# Tuning a minibinder against a barstar family protein

The target is a barstar family protein from Actinomadura, or possibly one domain of it.

Target sequence: MTTPPHWLTLTSDPVRAAVDGHACRTRAAFFREAARALAFPDYFGHNWDAFLDCLRDLDRPALTVARADELLADEDPRHLAILLGILAEWEVPTTLAAAPERMPVLRTRLAAALP

The binder has 88 residues and begins as: MSEEEREAKKREVRRAIDEFKEVFAELVRVAGEEGKKHYGRLYERIIRKAEAVLANPEATESELRRAYKMVLTYIAVMEEYIAKKRAQ

The target site is mostly helical. It combines acidic D49, D53 and E89, hydrophobic I82, I86 and W90, and a tail running from A111 to P115. The binder meets it with helices 2 and 3.

Every structure and binding verdict here comes from computation, with nothing measured. Each mutant is built on the best design so far, called the reference, and compared with it. All mutations are in the binder.

## V to L at position 77, E to D at position 80

Problem: Claim: this mutant binds better than the reference. Agree or disagree?

Solution: Disagree; it is predicted to bind worse. In the reference, helix 3 sets V77 against target D49, while E80 forms a salt bridge with target R27 and hydrogen-bonds to the W48 backbone. The mutant has no reliable pose, leaving the cause open.

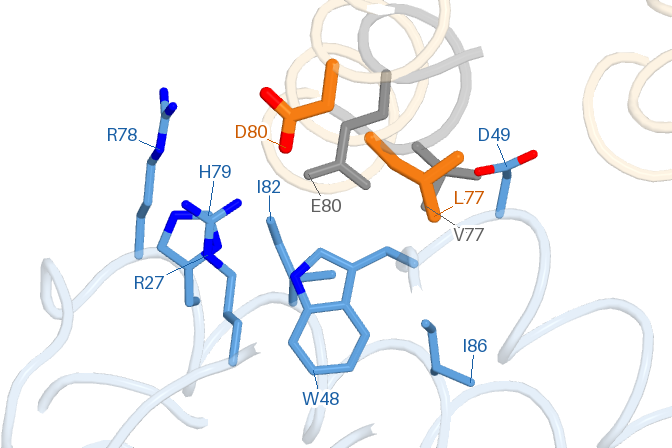
Mutations V to L at 77 and E to D at 80 near target R27, W48 and D49, with old side chains gray, new ones orange and the target blue. Here and below, any dashes link polar atoms that lie close in one sampled model; a bond that most other predictions lack is treated as absent in the text.

## I to V at position 47

Problem: How does this mutation affect the favourability of binding?

Solution: It is predicted to go up, and V47 stays. Neither side chain at this helix 2 position touches the target consistently, so contacts don't explain the gain.

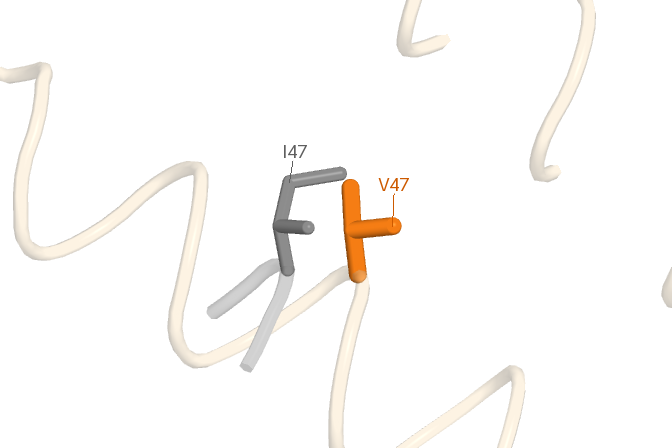
I to V at 47, with no target residue close enough to draw.

## L to R at position 72, K to R at position 84

Problem: Does this pair compromise recognition of the target?

Solution: Yes, severely, in the prediction. On helix 3, L72 has no stable target contact, while K84 pairs with target D49. Arginine keeps that positive charge, but the mutant yields no dependable pose, and either mutation could be responsible.

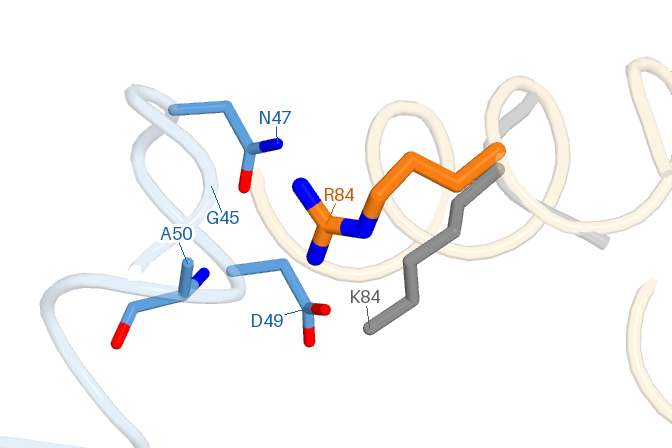
K to R at 84, overlaid on the reference pose near target N47 and D49.

## R to F at position 66, Y to W at position 81

Problem: State how these mutations alter the interaction.

Solution: The modelled interaction is greatly diminished. On helix 3, R66 rests on target P115 and Y81 on target D49. Tryptophan may be too bulky, but the mutant's placement is uncertain and the effects are inseparable.

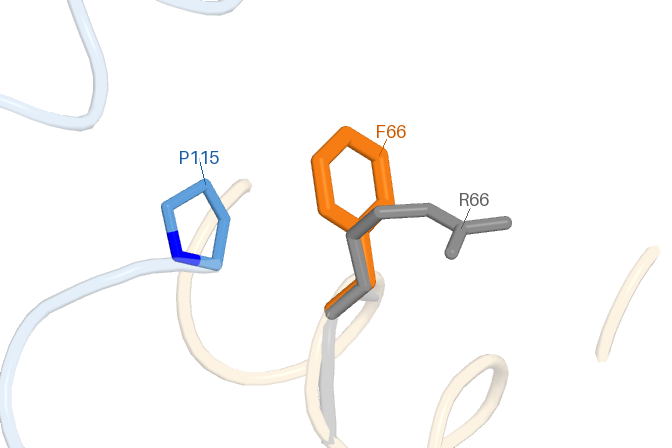
R to F at 66, overlaid on the reference pose beside target P115.

## R to Y at position 66

Problem: We are choosing designs to keep, so should this mutant bind worse than the reference?

Solution: No, it is expected to bind better, and Y66 stays. Tyrosine keeps the contact with target P115, plausibly because aromatic rings sit well against proline. Binder R65 now also reaches P115 and hydrogen-bonds to the backbone of target A111 and L114, though binder E80 loses a bond to the target's D49 backbone.

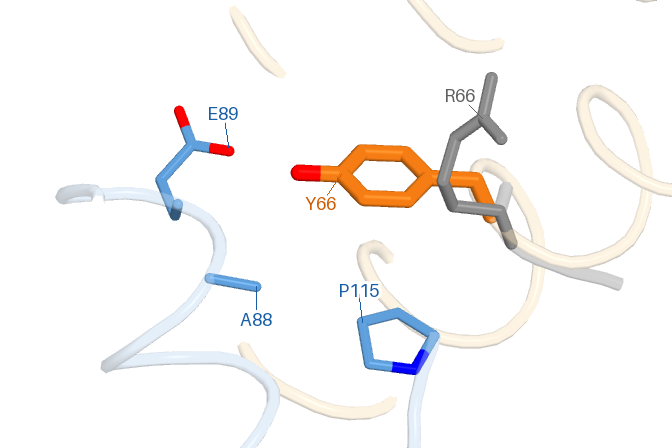
R to Y at 66 near target A88, E89 and P115.

## L to M at position 42, Y to F at position 81

Problem: Which binds more strongly, this mutant or the reference?

Solution: The reference, by a wide predicted margin. Its L42, on helix 2, grazes target L52 and W90, and its Y81 lies against target D49. The mutant has no trustworthy pose. Both failed pairs that replace Y81 cast suspicion on changing it, without proof.

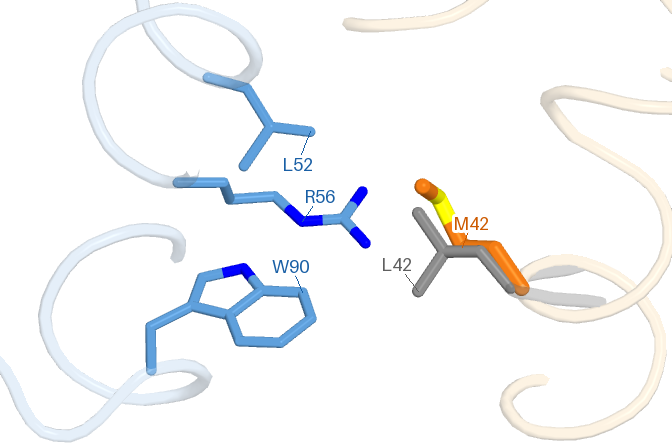
L to M at 42, overlaid on the reference pose near target L52, R56 and W90.

## Y to K at position 66, K to I at position 69

Problem: Claim: this mutant is the better binder. Agree or disagree?

Solution: Disagree; predicted binding is far worse. Both original residues touch target P115, and K69 also hydrogen-bonds to the target's A112 backbone, which an isoleucine side chain cannot do. No convincing pose emerges.

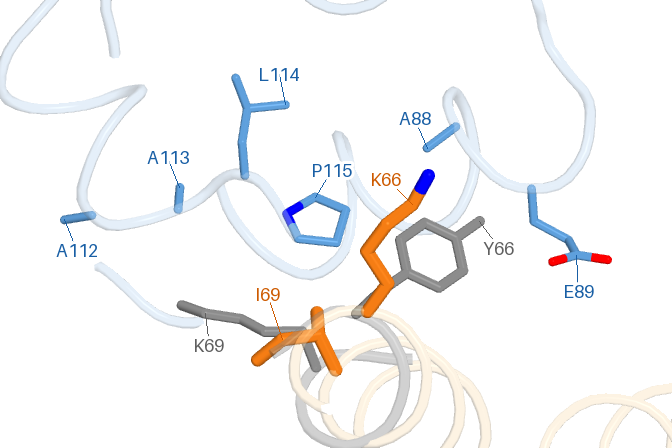
Y to K at 66 and K to I at 69 near target E89 and A112 to P115.

## K to I at position 69

Problem: What happens to the favourability of binding with this mutation alone?

Solution: It drops sharply in the prediction. I69 still touches target P115 but loses the A112 bond, and binder E80 regaining its bond to the target's D49 backbone does not compensate. A short, branched side chain may fit the tail poorly. This mutation could account for the previous result by itself.

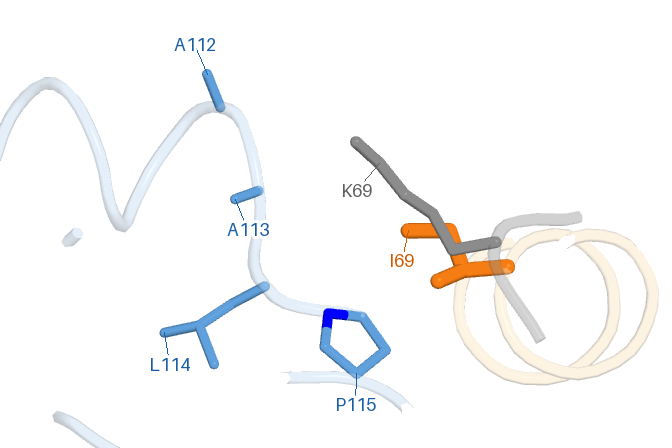
K to I at 69 beside target A112 to P115.

## Y to F at position 74, E to D at position 80

Problem: Is recognition compromised by this pair?

Solution: No, predicted recognition improves greatly, and both stay. On helix 3, Y74 touches target L52 and E89 and hydrogen-bonds to W90. F74 instead nestles against E89 and W90, and binder L42 now presses on W90 too, suggesting a snugger hydrophobic patch.

D80 gives up the salt bridge to target R27, keeps the W48 backbone bond and touches N47. Neither mutation earns sole credit, but D80 is tolerated here, which points to L77 as the first mutant's problem.

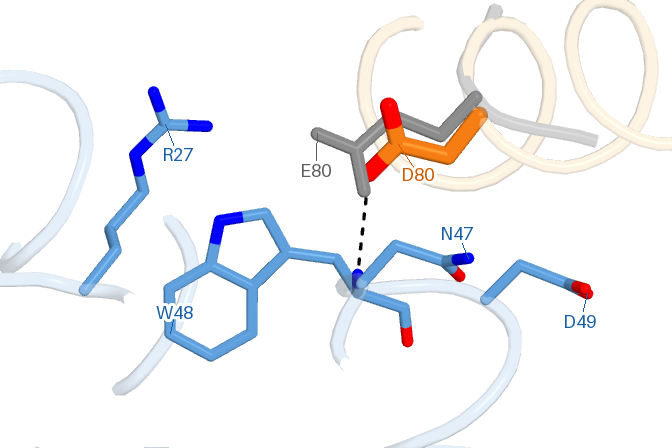
E to D at 80 near target R27, N47, W48 and D49.

## R to K at position 65

Problem: State how this mutation changes the interaction.

Solution: The computed interaction is much diminished. From helix 3, R65 hydrogen-bonds to the backbone of target A111, A112 and L114 and leans on P115. K65 holds none of these steadily. Charge alone seems insufficient: arginine's broad guanidinium group can reach several carbonyls at once.

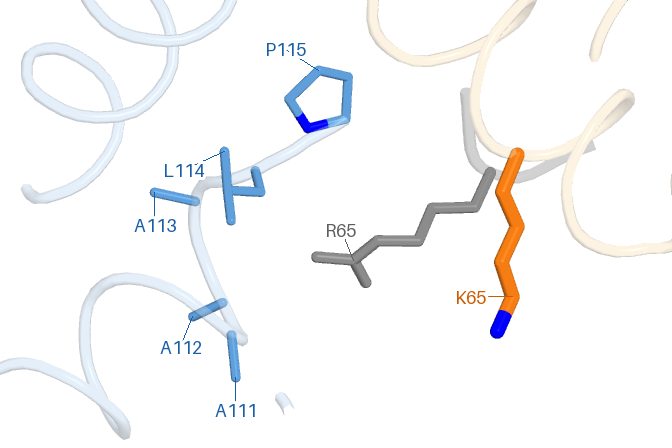
R to K at 65 beside target A111 to P115.

## Y to H at position 39, K to M at position 69

Problem: Should we expect this mutant to bind worse than the reference?

Solution: No, it should bind better by prediction, and both mutations stay. On helix 2, H39 retains tyrosine's hydrogen bond to target D49, with less packing. M69 trades the bond to target A112 for contact with A113 and L114, still touching P115.

Isoleucine loses the A112 bond too, so methionine's longer, unbranched shape may be what matters, although H39 could supply the gain.

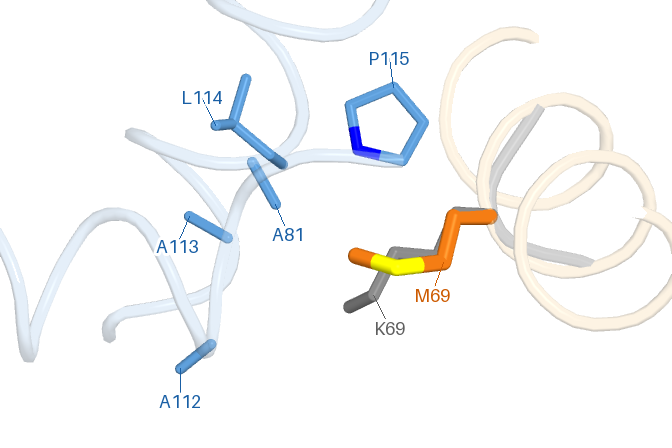
K to M at 69 near target A81 and A112 to P115.

## R to V at position 45, Y to K at position 66

Problem: Rank this mutant against the reference.

Solution: The reference is predicted to bind far more strongly. Valine cannot form the salt bridge from helix 2's R45 to target E89, and lysine removes the ring beside target P115. With no credible pose, either loss may matter.

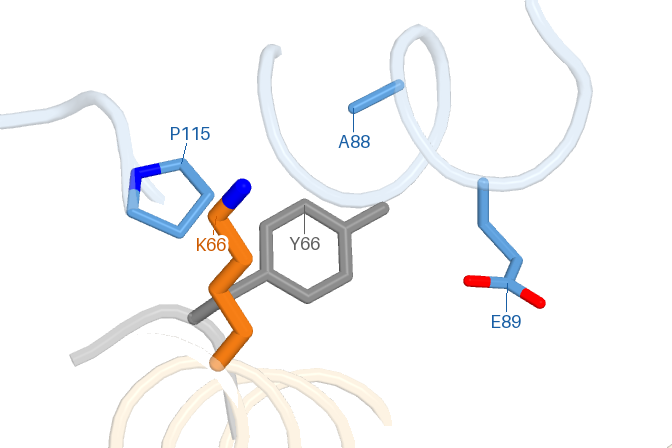
Y to K at 66 near target A88, E89 and P115.

## M to F at position 69, E to P at position 79

Problem: Claim: this pair improves binding. Agree or disagree?

Solution: Disagree; modelled binding is much worse, with no settled pose. M69 fits along target A113 to P115, while E79 only brushes target R78. A rigid ring may crowd the tail, or proline may disrupt helix 3.

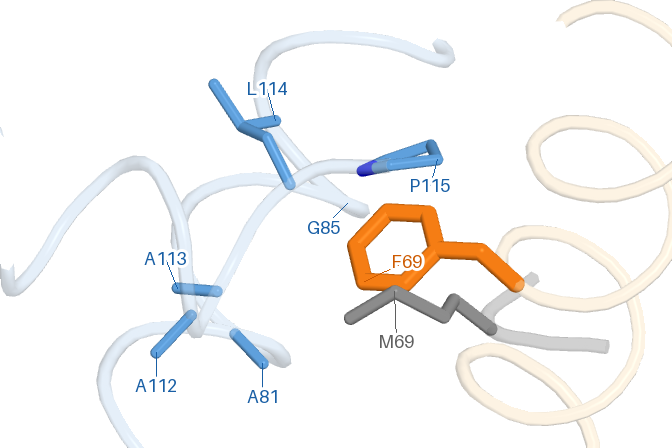
M to F at 69 near target A81, G85 and A112 to P115.

## I to F at position 46

Problem: How is the favourability of binding affected?

Solution: It is predicted to fall steeply. On helix 2, F46 keeps isoleucine's contact with target E89 and adds W90. Binder Y66 and F74 gain contacts with target E89 and L52, respectively. However, binder M69 loses target L114, F74 loses E89, and V77 loses I86. The larger ring seems to unsettle the surrounding fit.

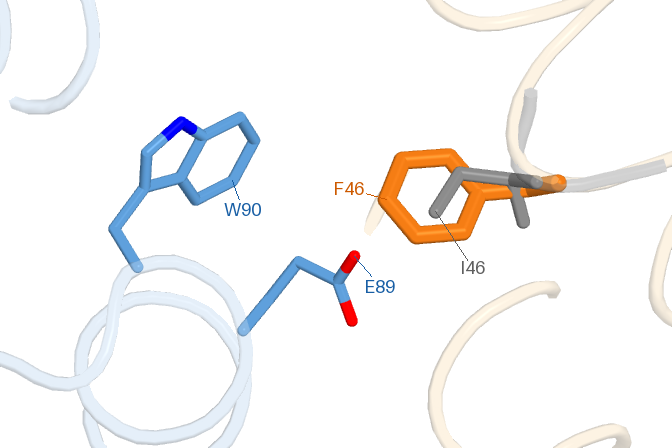
I to F at 46 beside target E89 and W90.

## R to Y at position 65

Problem: Does this mutation compromise recognition?

Solution: Yes, predicted recognition suffers badly, and no reliable pose is found. Like lysine, tyrosine presumably cannot reproduce arginine's bonds to the backbone of target A111, A112 and L114.

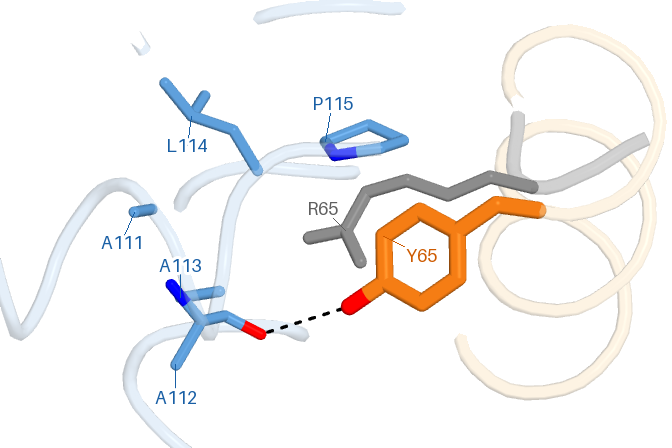
R to Y at 65 beside target A111 to P115.

## A to R at position 76

Problem: State what this mutation does to the interaction.

Solution: The predicted interaction is diminished. Both residues touch target I82 from helix 3, but arginine brings positive charge close to target R78, so repulsion is a likely cause.

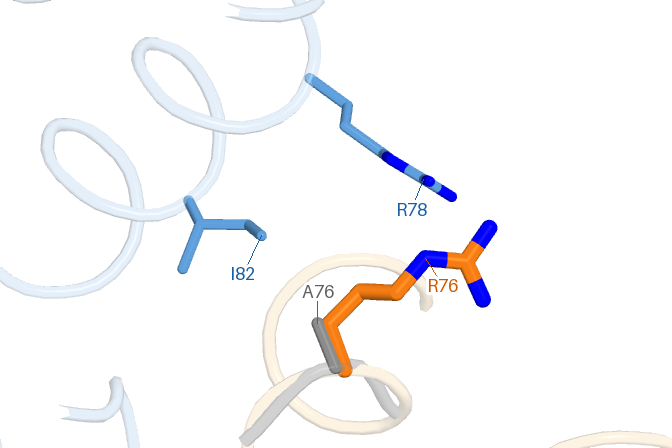
A to R at 76 near target R78 and I82.

## K to Q at position 49

Problem: Should this mutant bind worse than the reference?

Solution: No, predicted binding is about the same, and K49 remains. Glutamine gives up this helix 2 salt bridge to target E89 and makes no lasting target contact. The bridge seems dispensable, perhaps because binder R45 also pairs with E89.

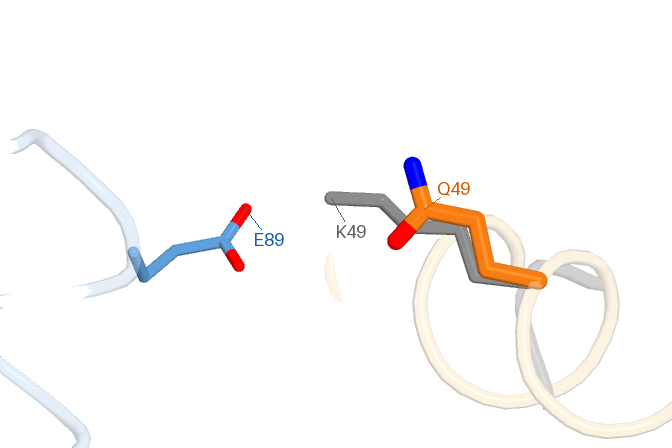
K to Q at 49 beside target E89.

## R to Y at position 45

Problem: Which ranks as the stronger binder, mutant or reference?

Solution: The reference is predicted to be far stronger. Tyrosine cannot form R45's salt bridge to target E89, and the mutant's pose is unresolved. Together with the earlier valine mutant, this suggests that charge matters here.

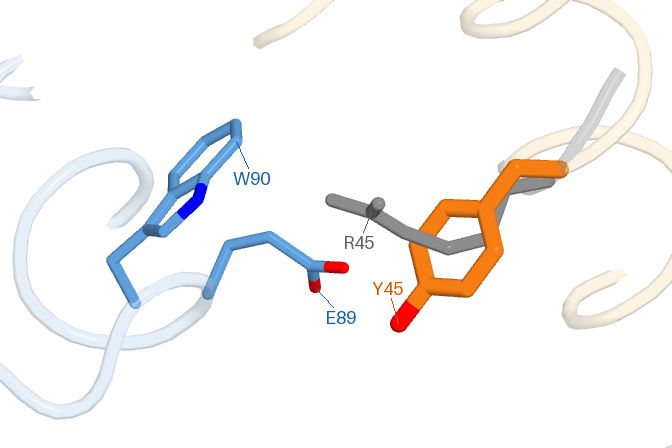
R to Y at 45, overlaid on the reference pose near target E89 and W90.

## What this target wants

The best design carries H39, V47, Y66, M69, F74 and D80. It has a confidently modelled interface and is predicted to bind far better than the start.

Final sequence: MSEEEREAKKREVRRAIDEFKEVFAELVRVAGEEGKKHHGRLYERIVRKAEAVLANPEATESELRYAYMMVLTFIAVMEDYIAKKRAQ

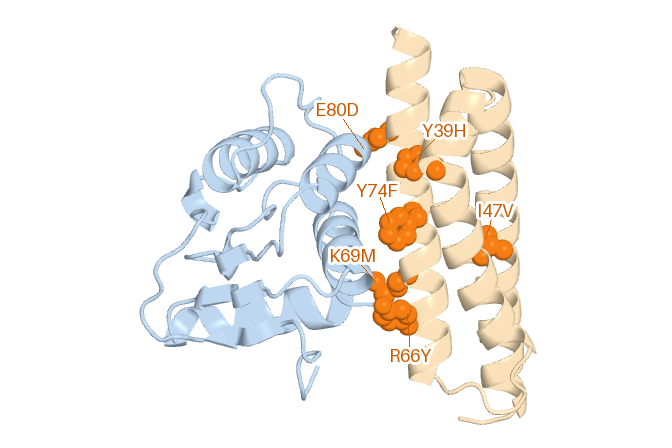
The final complex, with the target pale blue, the binder pale orange and mutated side chains as orange spheres.

At the target's tail, the predictions favor binder R65 for backbone hydrogen bonds, Y66 against P115, and flexible M69 alongside. Around target I86, E89 and W90, they favor a close hydrophobic fit from binder L42, I46, F74 and V77, with R45 countering E89's charge. Binder H38 and H39 offer hydrogen bonds to target D53 and D49, while D80 engages the W48 backbone. Support for H39, M69, F74 and D80 comes only from paired mutations.

The predictions argue against replacing binder R45 or R65, branching at 69 with isoleucine, enlarging I46, or placing positive charge at 76 beside target R78.